# Mutating a minibinder against an NTF2 family protein

The starting design was a helical minibinder of 92 residues that rested its first and fourth helices against the target, a nuclear transport factor 2 (NTF2) family protein from Kitasatospora. None of these binders was made or tested, so every structure and binding effect here is a prediction.

Target sequence: MAHQDELSTVRAFVAAANRGDLAGLTAALAPDVRIDMAGAVQHGRDQVLRSFFVPWVVRVSGQYRETGIAHGEDGPTVFYRFETPTGLVEDLAYTYRVRAGAVVEIVGRFA

Starting design: EEFSERLKRAFRRNRKRFIRGILFLFGLDDEDEAEDIVERIFRAKDEKDLERRVRRIIDEYFDENGDDADEDEKDNLYKMVVNFVRHQIEEA

Predicted complex (target, then binder):
């Protein structure tokens, strides 16, 4: 089913982020991926990794724990509790768009 | 209810979360430095004042660290900080 393939892609991406697996992150993101994190927009896989996921997730050993899923016209929204060893705790909602087995867009907001 | 009162209530209810969020967003090791930033933010009188304060704090941060800051990096940090604060106000 299309939803299962999309969720598999999304979960592989997040698992790679949780492991700090840069090769896995690269494989899961489309070359032209766009992210919009609370209004902060970035384009392109290299920029997205260098400017967002590496500094804000990987370097701080951030961990996403899935807490819910909602399906919509734009794709799945996955809810997370995000935590770091320094005691950060945030509830987040990422809405994903997936194409050809890779994430092409993430819109993230505080939840 | 006035914006400044909502912000102060959010800070009182979630002091530690504000400090940890600022530590995280600015990549700081020093909790006292994060507290100084939070103190400047929570004194904002209205949303425009919050925006001006956050912009100034970010400009100072990049100047102090000797970075040739990409304007997009500063804007992205600005948006994340402002929307973090707005979210805390709504949760309080």
């Amino acid at each position: 089913m299309a939803h299962q393939d999309e969720l598999s892609t999304v979960r592989a991406f997040v698992a790679a982020a949780n492991r700090g697996d840069l090769a896995g992150l690269t494989a899961a993101l489309a070359p032209d991926v766009r992210i919009d994190m609370a209004g902060a927009v970035q384009h392109g896989r290299d920029q997205v990794l260098r400017s967002f996921f590496v500094p804000w997730v990987v370097r701080v050993s951030g961990q996403y724990r899935e807490t819910g899923i909602a399906h919509g016209e734009d794709g799945p929204t996955v809810f997370y509790r995000f935590e770091t060893p320094t005691g950060l705790v945030e509830d987040l909602a990422y809405t994903y768009r997936v194409r050809a087995g890779a994430v092409v867009e993430i819109v993230g907001r505080f939840a | 209810e006035e914006f400044s009162e909502r912000l102060k209530r959010a800070f009182r209810r979630n002091r530690k979360r504000f400090i940890r969020g600022i530590l995280f967003l600015f990549g700081l090791d020093d909790e006292d430095e994060a507290e100084d930033i939070v103190e400047r933010i929570f004194r904002a009188k209205d949303e425009k004042d919050l925006e001006r304060r956050v912009r100034r704090i970010i400009d100072e941060y990049f100047d102090e660290n000797g970075d040739d800051a990409d304007e997009d990096e500063k804007d992205n940090l600005y948006k994340m900080v402002v929307n973090f604060v707005r979210h805390q106000i709504e949760e309080a």

On the binder's first helix, Arg17 formed a salt bridge with target Glu90, and Phe24 sat among the target's Trp56, Val60, Phe82 and Leu88. The fourth helix ran along the target's Ala38, Gly39 and Ala40, with binder Met80 reaching Trp56, and binder Phe84 and His87 meeting target Phe110.

Each round mutated the best binder so far, called the parent, and compared the variant with it.

## Round 1: glycine 21 to methionine

Binder Gly21, on the first helix, only grazed target Leu88. I'd call methionine here a big predicted winner for binding, and the variant became the parent.

Met21 lay against the target's Leu88 and Glu90, and binder Met80 picked up target Met37. The long, nonpolar side chain probably filled space that glycine had left empty. Methionine also suits a helix better than glycine does.

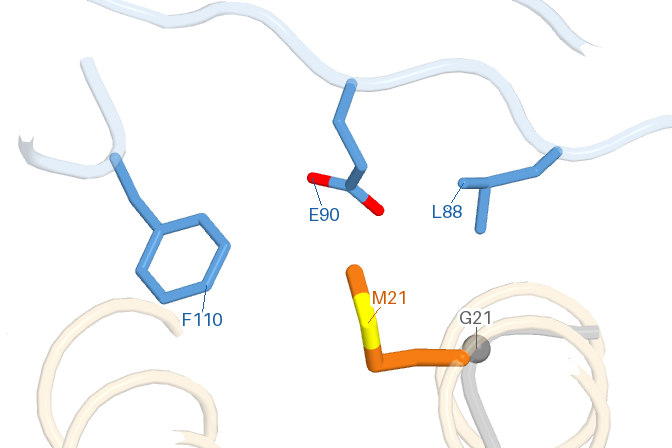
Glycine 21 to methionine beside target Leu88, Glu90 and Phe110, with the old side chain gray, the new one orange and target residues blue. Only one of the repeated predictions is pictured each time, with dashes for its possible hydrogen bonds; some don't hold up in repeat predictions, and the text doesn't count them.

## Round 2: lysine 79 to glutamine

Binder Lys79, on the fourth helix, touched target Gly39 and Ala40 and hydrogen-bonded to the Gly39 backbone. Once glutamine was introduced, the binder was predicted to be neither tighter nor weaker, so the parent stayed.

Gln79 kept both neighbors but lost the hydrogen bond, suggesting that neither that bond nor the positive charge contributed much.

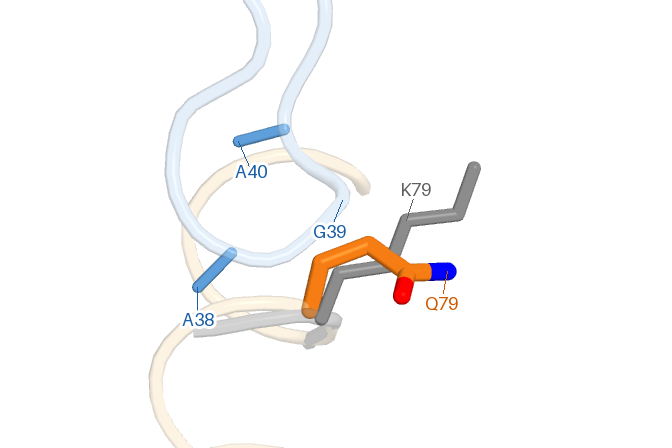
Lysine 79 to glutamine, with target Ala38, Gly39 and Ala40.

## Round 3: phenylalanine 84 to tyrosine

Binder Phe84, on the fourth helix, leaned against target Glu90 and Phe110. This mutation raised a flag for a predicted affinity gain and was carried forward.

Tyr84 preserved those contacts and added a hydrogen bond to Glu90. Tyrosine differs from phenylalanine only by a hydroxyl, so the likely benefit was giving the target's carboxylate a partner without sacrificing the ring.

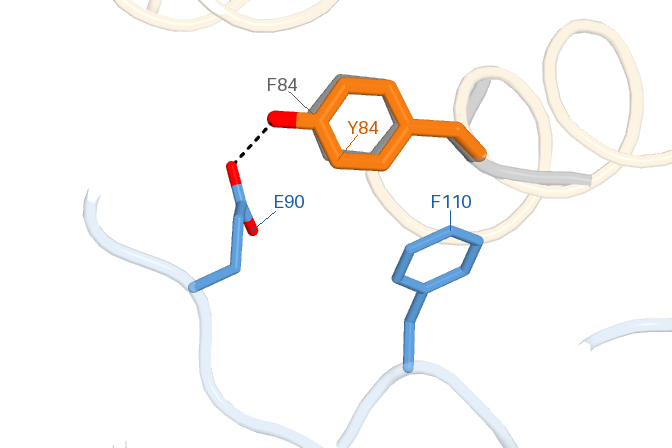
Phenylalanine 84 to tyrosine, with target Glu90 and Phe110.

## Round 4: phenylalanine 24 to valine, aspartate 72 to asparagine, asparagine 83 to serine and histidine 87 to phenylalanine

In the parent, Phe24 touched target Trp56, Phe82 and Leu88, while Asp72 had no lasting partner. Binder Asn83 hydrogen-bonded to the backbone of target Ala38, and binder His87 rested on target Phe110 and Ala111. Set against the parent, the variant bound tighter in the prediction, and all four mutations were kept.

Val24 met the target's Trp56, Val60 and Leu88, and Asn72 brushed its Val41 and Gln42. Ser83 retained the backbone bond, and Phe87 kept histidine's neighbors. Elsewhere, binder Arg20 gained target Leu88, binder Asn76 gained target Gln42, and the backbone of binder Gly27 hydrogen-bonded to target Arg59.

A smaller residue at 24 may have let the helix settle closer, and a less polar ring at 87 may have suited Phe110. Because the mutations came together, none can be credited individually.

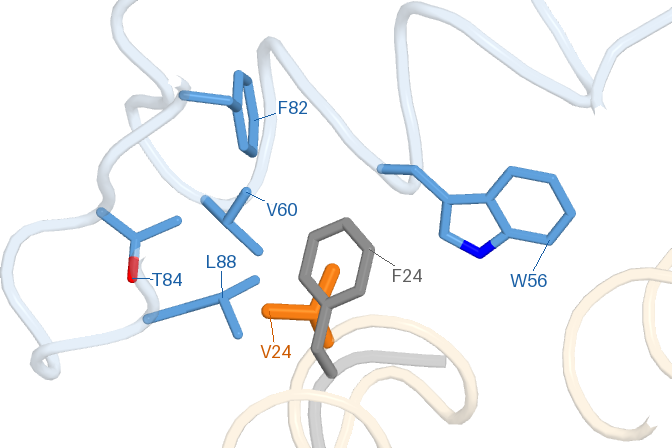
Phenylalanine 24 to valine, with target Trp56, Val60, Phe82, Thr84 and Leu88.

## Round 5: leucine 28 to isoleucine

Binder Leu28, in the loop after the first helix, made only glancing contact with target Arg59. The isoleucine variant was predicted to bind about equally well, and leucine stayed.

Ile28 had no consistent contact with the target. There was probably little to lose at this edge of the interface.

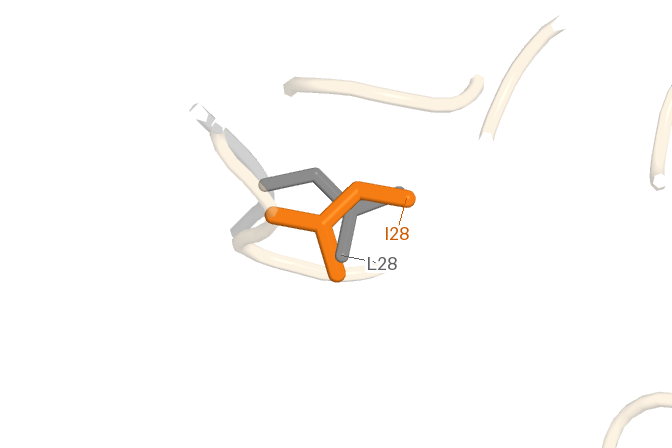
Leucine 28 to isoleucine, with no target residue near enough to draw.

## Round 6: leucine 28 to tyrosine, asparagine 72 to glutamate, lysine 79 to leucine and tyrosine 84 to leucine

The binder's Leu28 and Asn72 sat at the margins, skimming target Arg59 and target Val41 and Gln42, respectively. Lys79 touched target Gly39 and Ala40, while Tyr84 hydrogen-bonded to target Glu90 and lay against Phe110. I'd call this combination a heavy loser for predicted binding, and it was discarded.

The variant could not be placed on the target with confidence, leaving no new contacts to interpret. Losing the ring and hydroxyl of Tyr84 is a plausible cause, but the other mutations could have contributed.

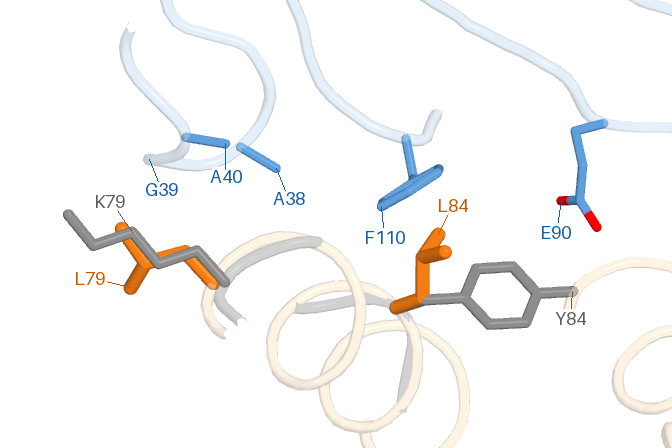
Lysine 79 to leucine and tyrosine 84 to leucine, overlaid on the parent's pose, with target Ala38, Gly39, Ala40, Glu90 and Phe110.

## Round 7: arginine 20 to lysine

Binder Arg20, on the first helix, lay along target Gly87 and Leu88 and hydrogen-bonded to the Gly87 backbone. With lysine in place, predicted binding was essentially unchanged, and the parent stood.

Lys20 covered the same residues without the hydrogen bond, which was apparently dispensable.

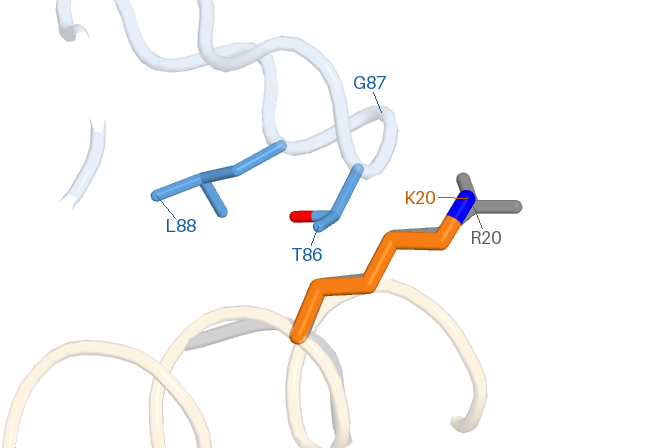
Arginine 20 to lysine, with target Thr86, Gly87 and Leu88.

## Round 8: serine 83 to threonine

Binder Ser83, on the fourth helix, hydrogen-bonded to the backbone of target Ala38. The prediction flagged threonine as making little difference to affinity, so serine remained.

Thr83 kept the bond and added contact with target Ala38 and Phe110. Its extra methyl group seemed to fit without bringing a noticeable benefit.

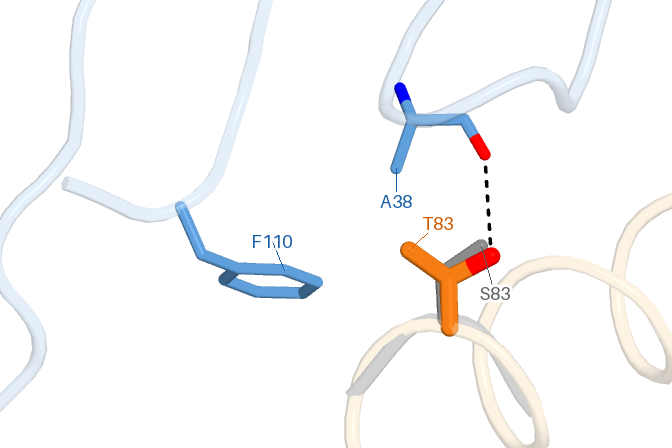
Serine 83 to threonine, with target Ala38 and Phe110.

## Round 9: aspartate 75 to asparagine

Binder Asp75, on the fourth helix, had no regular partner on the target. Variant and parent were predicted to bind about the same, and the mutation was dropped.

Asn75 found no partner either, so the lost negative charge was probably too far from the target to matter.

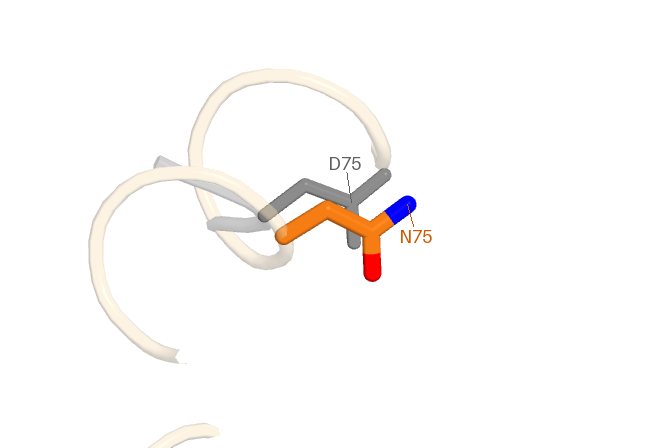
Aspartate 75 to asparagine, with no target residue within drawing range.

## Round 10: lysine 79 to isoleucine

Binder Lys79 still rested against target Gly39 and Ala40. The isoleucine variant was expected to bind about as well as the parent, which kept its place.

Ile79 touched the same pair. Charged, polar and nonpolar side chains had now performed alike here, perhaps because these small target residues offered little to grip.

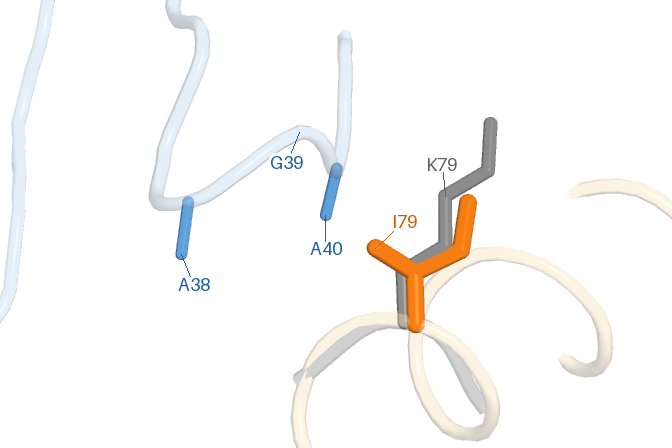
Lysine 79 to isoleucine, with target Ala38, Gly39 and Ala40.

## Round 11: methionine 21 to arginine

Binder Met21 spanned target Leu88 and Glu90. I'd call arginine a predicted loser for binding, and methionine was retained.

Arg21 kept Leu88 but lost Glu90, forming no salt bridge despite their opposite charges. Taken with the glycine result, this suggests the site wanted nonpolar bulk, and that a charged tip was costly to accommodate.

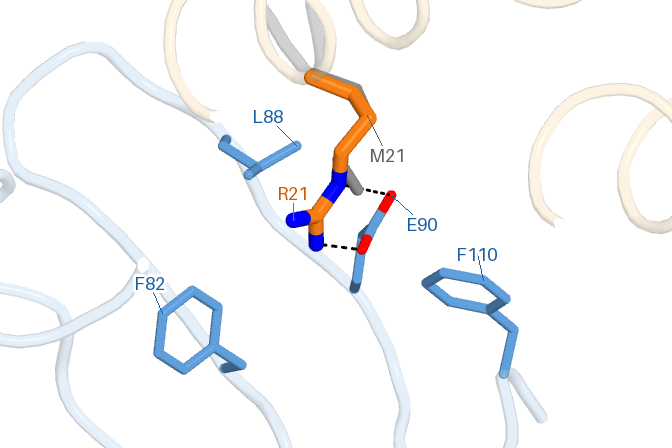
Methionine 21 to arginine, with target Phe82, Leu88, Glu90 and Phe110.

## Round 12: glutamine 88 to asparagine

Binder Gln88, late in the fourth helix, just reached target Glu90. Once it was shortened to asparagine, modelled binding became neither tighter nor weaker, and the parent stayed.

Asn88 fell out of regular contact, and binder Asn76 lost target Gln42. Neither contact appeared to carry much weight.

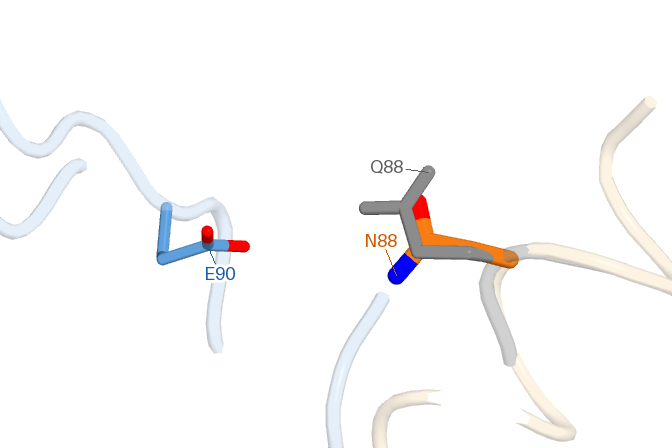
Glutamine 88 to asparagine, with target Glu90.

## Round 13: arginine 20 to tyrosine

Binder Arg20 covered target Gly87 and Leu88, with its hydrogen bond to the Gly87 backbone. Tyrosine was flagged as neutral for predicted affinity and was not adopted.

Like lysine, Tyr20 kept the surface contacts and gave up the bond. Covering this patch seemed to be enough, with or without a positive charge.

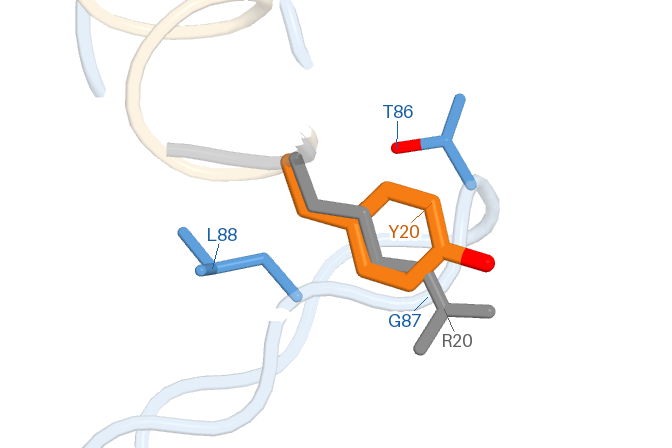
Arginine 20 to tyrosine, with target Thr86, Gly87 and Leu88.

## Round 14: glutamine 88 to leucine

Binder Gln88 had only its faint contact with target Glu90. Compared with the parent, the leucine variant came out level in computed binding, so glutamine stayed.

The new leucine did not consistently touch the target. As with asparagine, the result suggested a position outside the working interface.

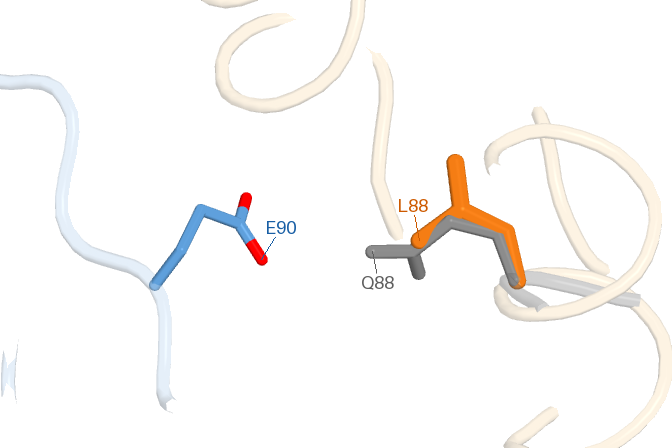
Glutamine 88 to leucine, with target Glu90.

## Round 15: asparagine 76 to phenylalanine

Binder Asn76, on the fourth helix, touched target Ala40 and Gln42 and hydrogen-bonded to the backbone of target Val41. By prediction, the phenylalanine variant bound about equally well, and the parent was unchanged.

Phe76 reached much further, meeting the target's Ala40, Val41, Gln42, Ser51, Phe52 and Trp56. Binder Leu77 gained target Trp56 and Ser83 pressed against target Ala38, while Lys79 lost target Gly39. The broader contact may have only offset the lost hydrogen bond, though the contacts alone don't settle this.

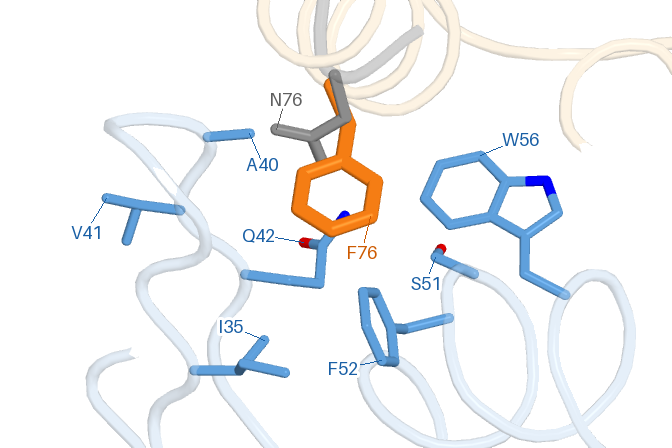
Asparagine 76 to phenylalanine, with target Ile35, Ala40, Val41, Gln42, Ser51, Phe52 and Trp56.

## Round 16: methionine 80 to arginine

Binder Met80, midway along the fourth helix, nestled among target Met37, Ala40 and Trp56. I'd call arginine here a major loser for predicted binding, and it was rejected.

Arg80 touched target Phe52 and Trp56 but lost Met37 and Ala40. Its neighbors slipped too: Asn76 lost target Ala40 and its bond to Val41, and Lys79 lost target Gly39. A charge in this hydrophobic site probably disturbed the seating of the helix.

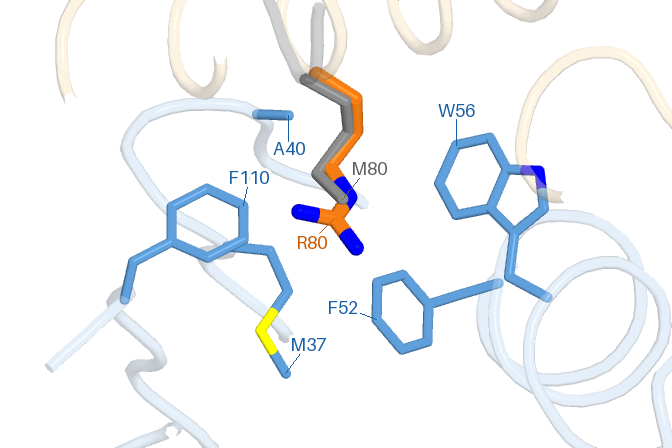
Methionine 80 to arginine, with target Met37, Ala40, Phe52, Trp56 and Phe110.

## Round 17: asparagine 72 to methionine

Binder Asn72, near the start of the fourth helix, lightly touched target Val41 and Gln42. With methionine introduced, the binder was predicted to hold about as tightly as before, and the parent remained.

Met72 reached target Gln47, while binder Asn76 lost target Gln42. This looked like an exchange of minor contacts at the rim.

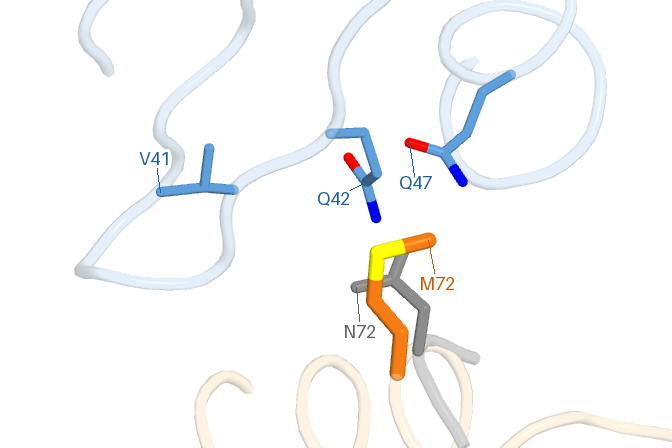
Asparagine 72 to methionine, with target Val41, Gln42 and Gln47.

## The final design

The best design overall came from round 4. It carried Met21, Val24, Asn72, Ser83, Tyr84 and Phe87, had a confidently modelled interface, and was predicted to bind far better than the start.

Final design: EEFSERLKRAFRRNRKRFIRMILVLFGLDDEDEAEDIVERIFRAKDEKDLERRVRRIIDEYFDENGDDADENEKDNLYKMVVSYVRFQIEEA

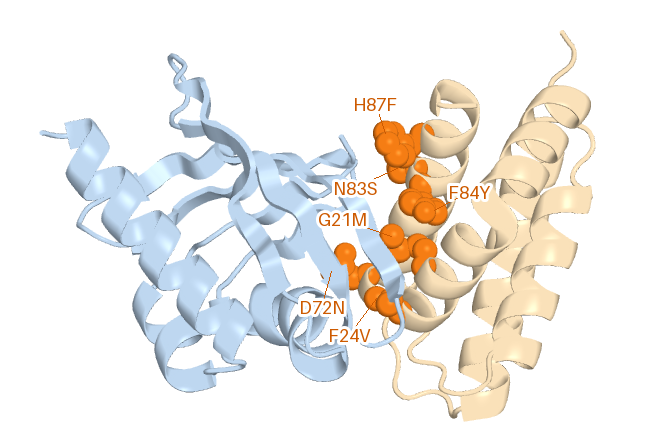
The final complex, with the target pale blue, the binder pale orange and side chains that differ from the start as orange spheres.

## What this target wants

The predictions favor flexible, nonpolar side chains at binder positions 21 and 80. Methionine served at both, against target Leu88 and Glu90 at 21 and against target Met37, Ala40 and Trp56 at 80. At 84 they favor tyrosine, whose ring met target Phe110 while its hydroxyl could bond to Glu90, also the salt-bridge partner of binder Arg17.

They also favor Val24 beside target Trp56, Val60 and Leu88, Phe87 against target Phe110, and Ser83 bonded to the target's Ala38 backbone, although these were supported only as a group with Asn72. Threonine did equally well at 83.

Binder positions 20, 28, 72, 75, 76, 79 and 88 tolerated the single mutations tried, and extra contacts there brought no predicted gain. The predictions argue against leaving glycine at 21, placing arginine at 21 or especially 80, and using the round 6 combination that removed Tyr84.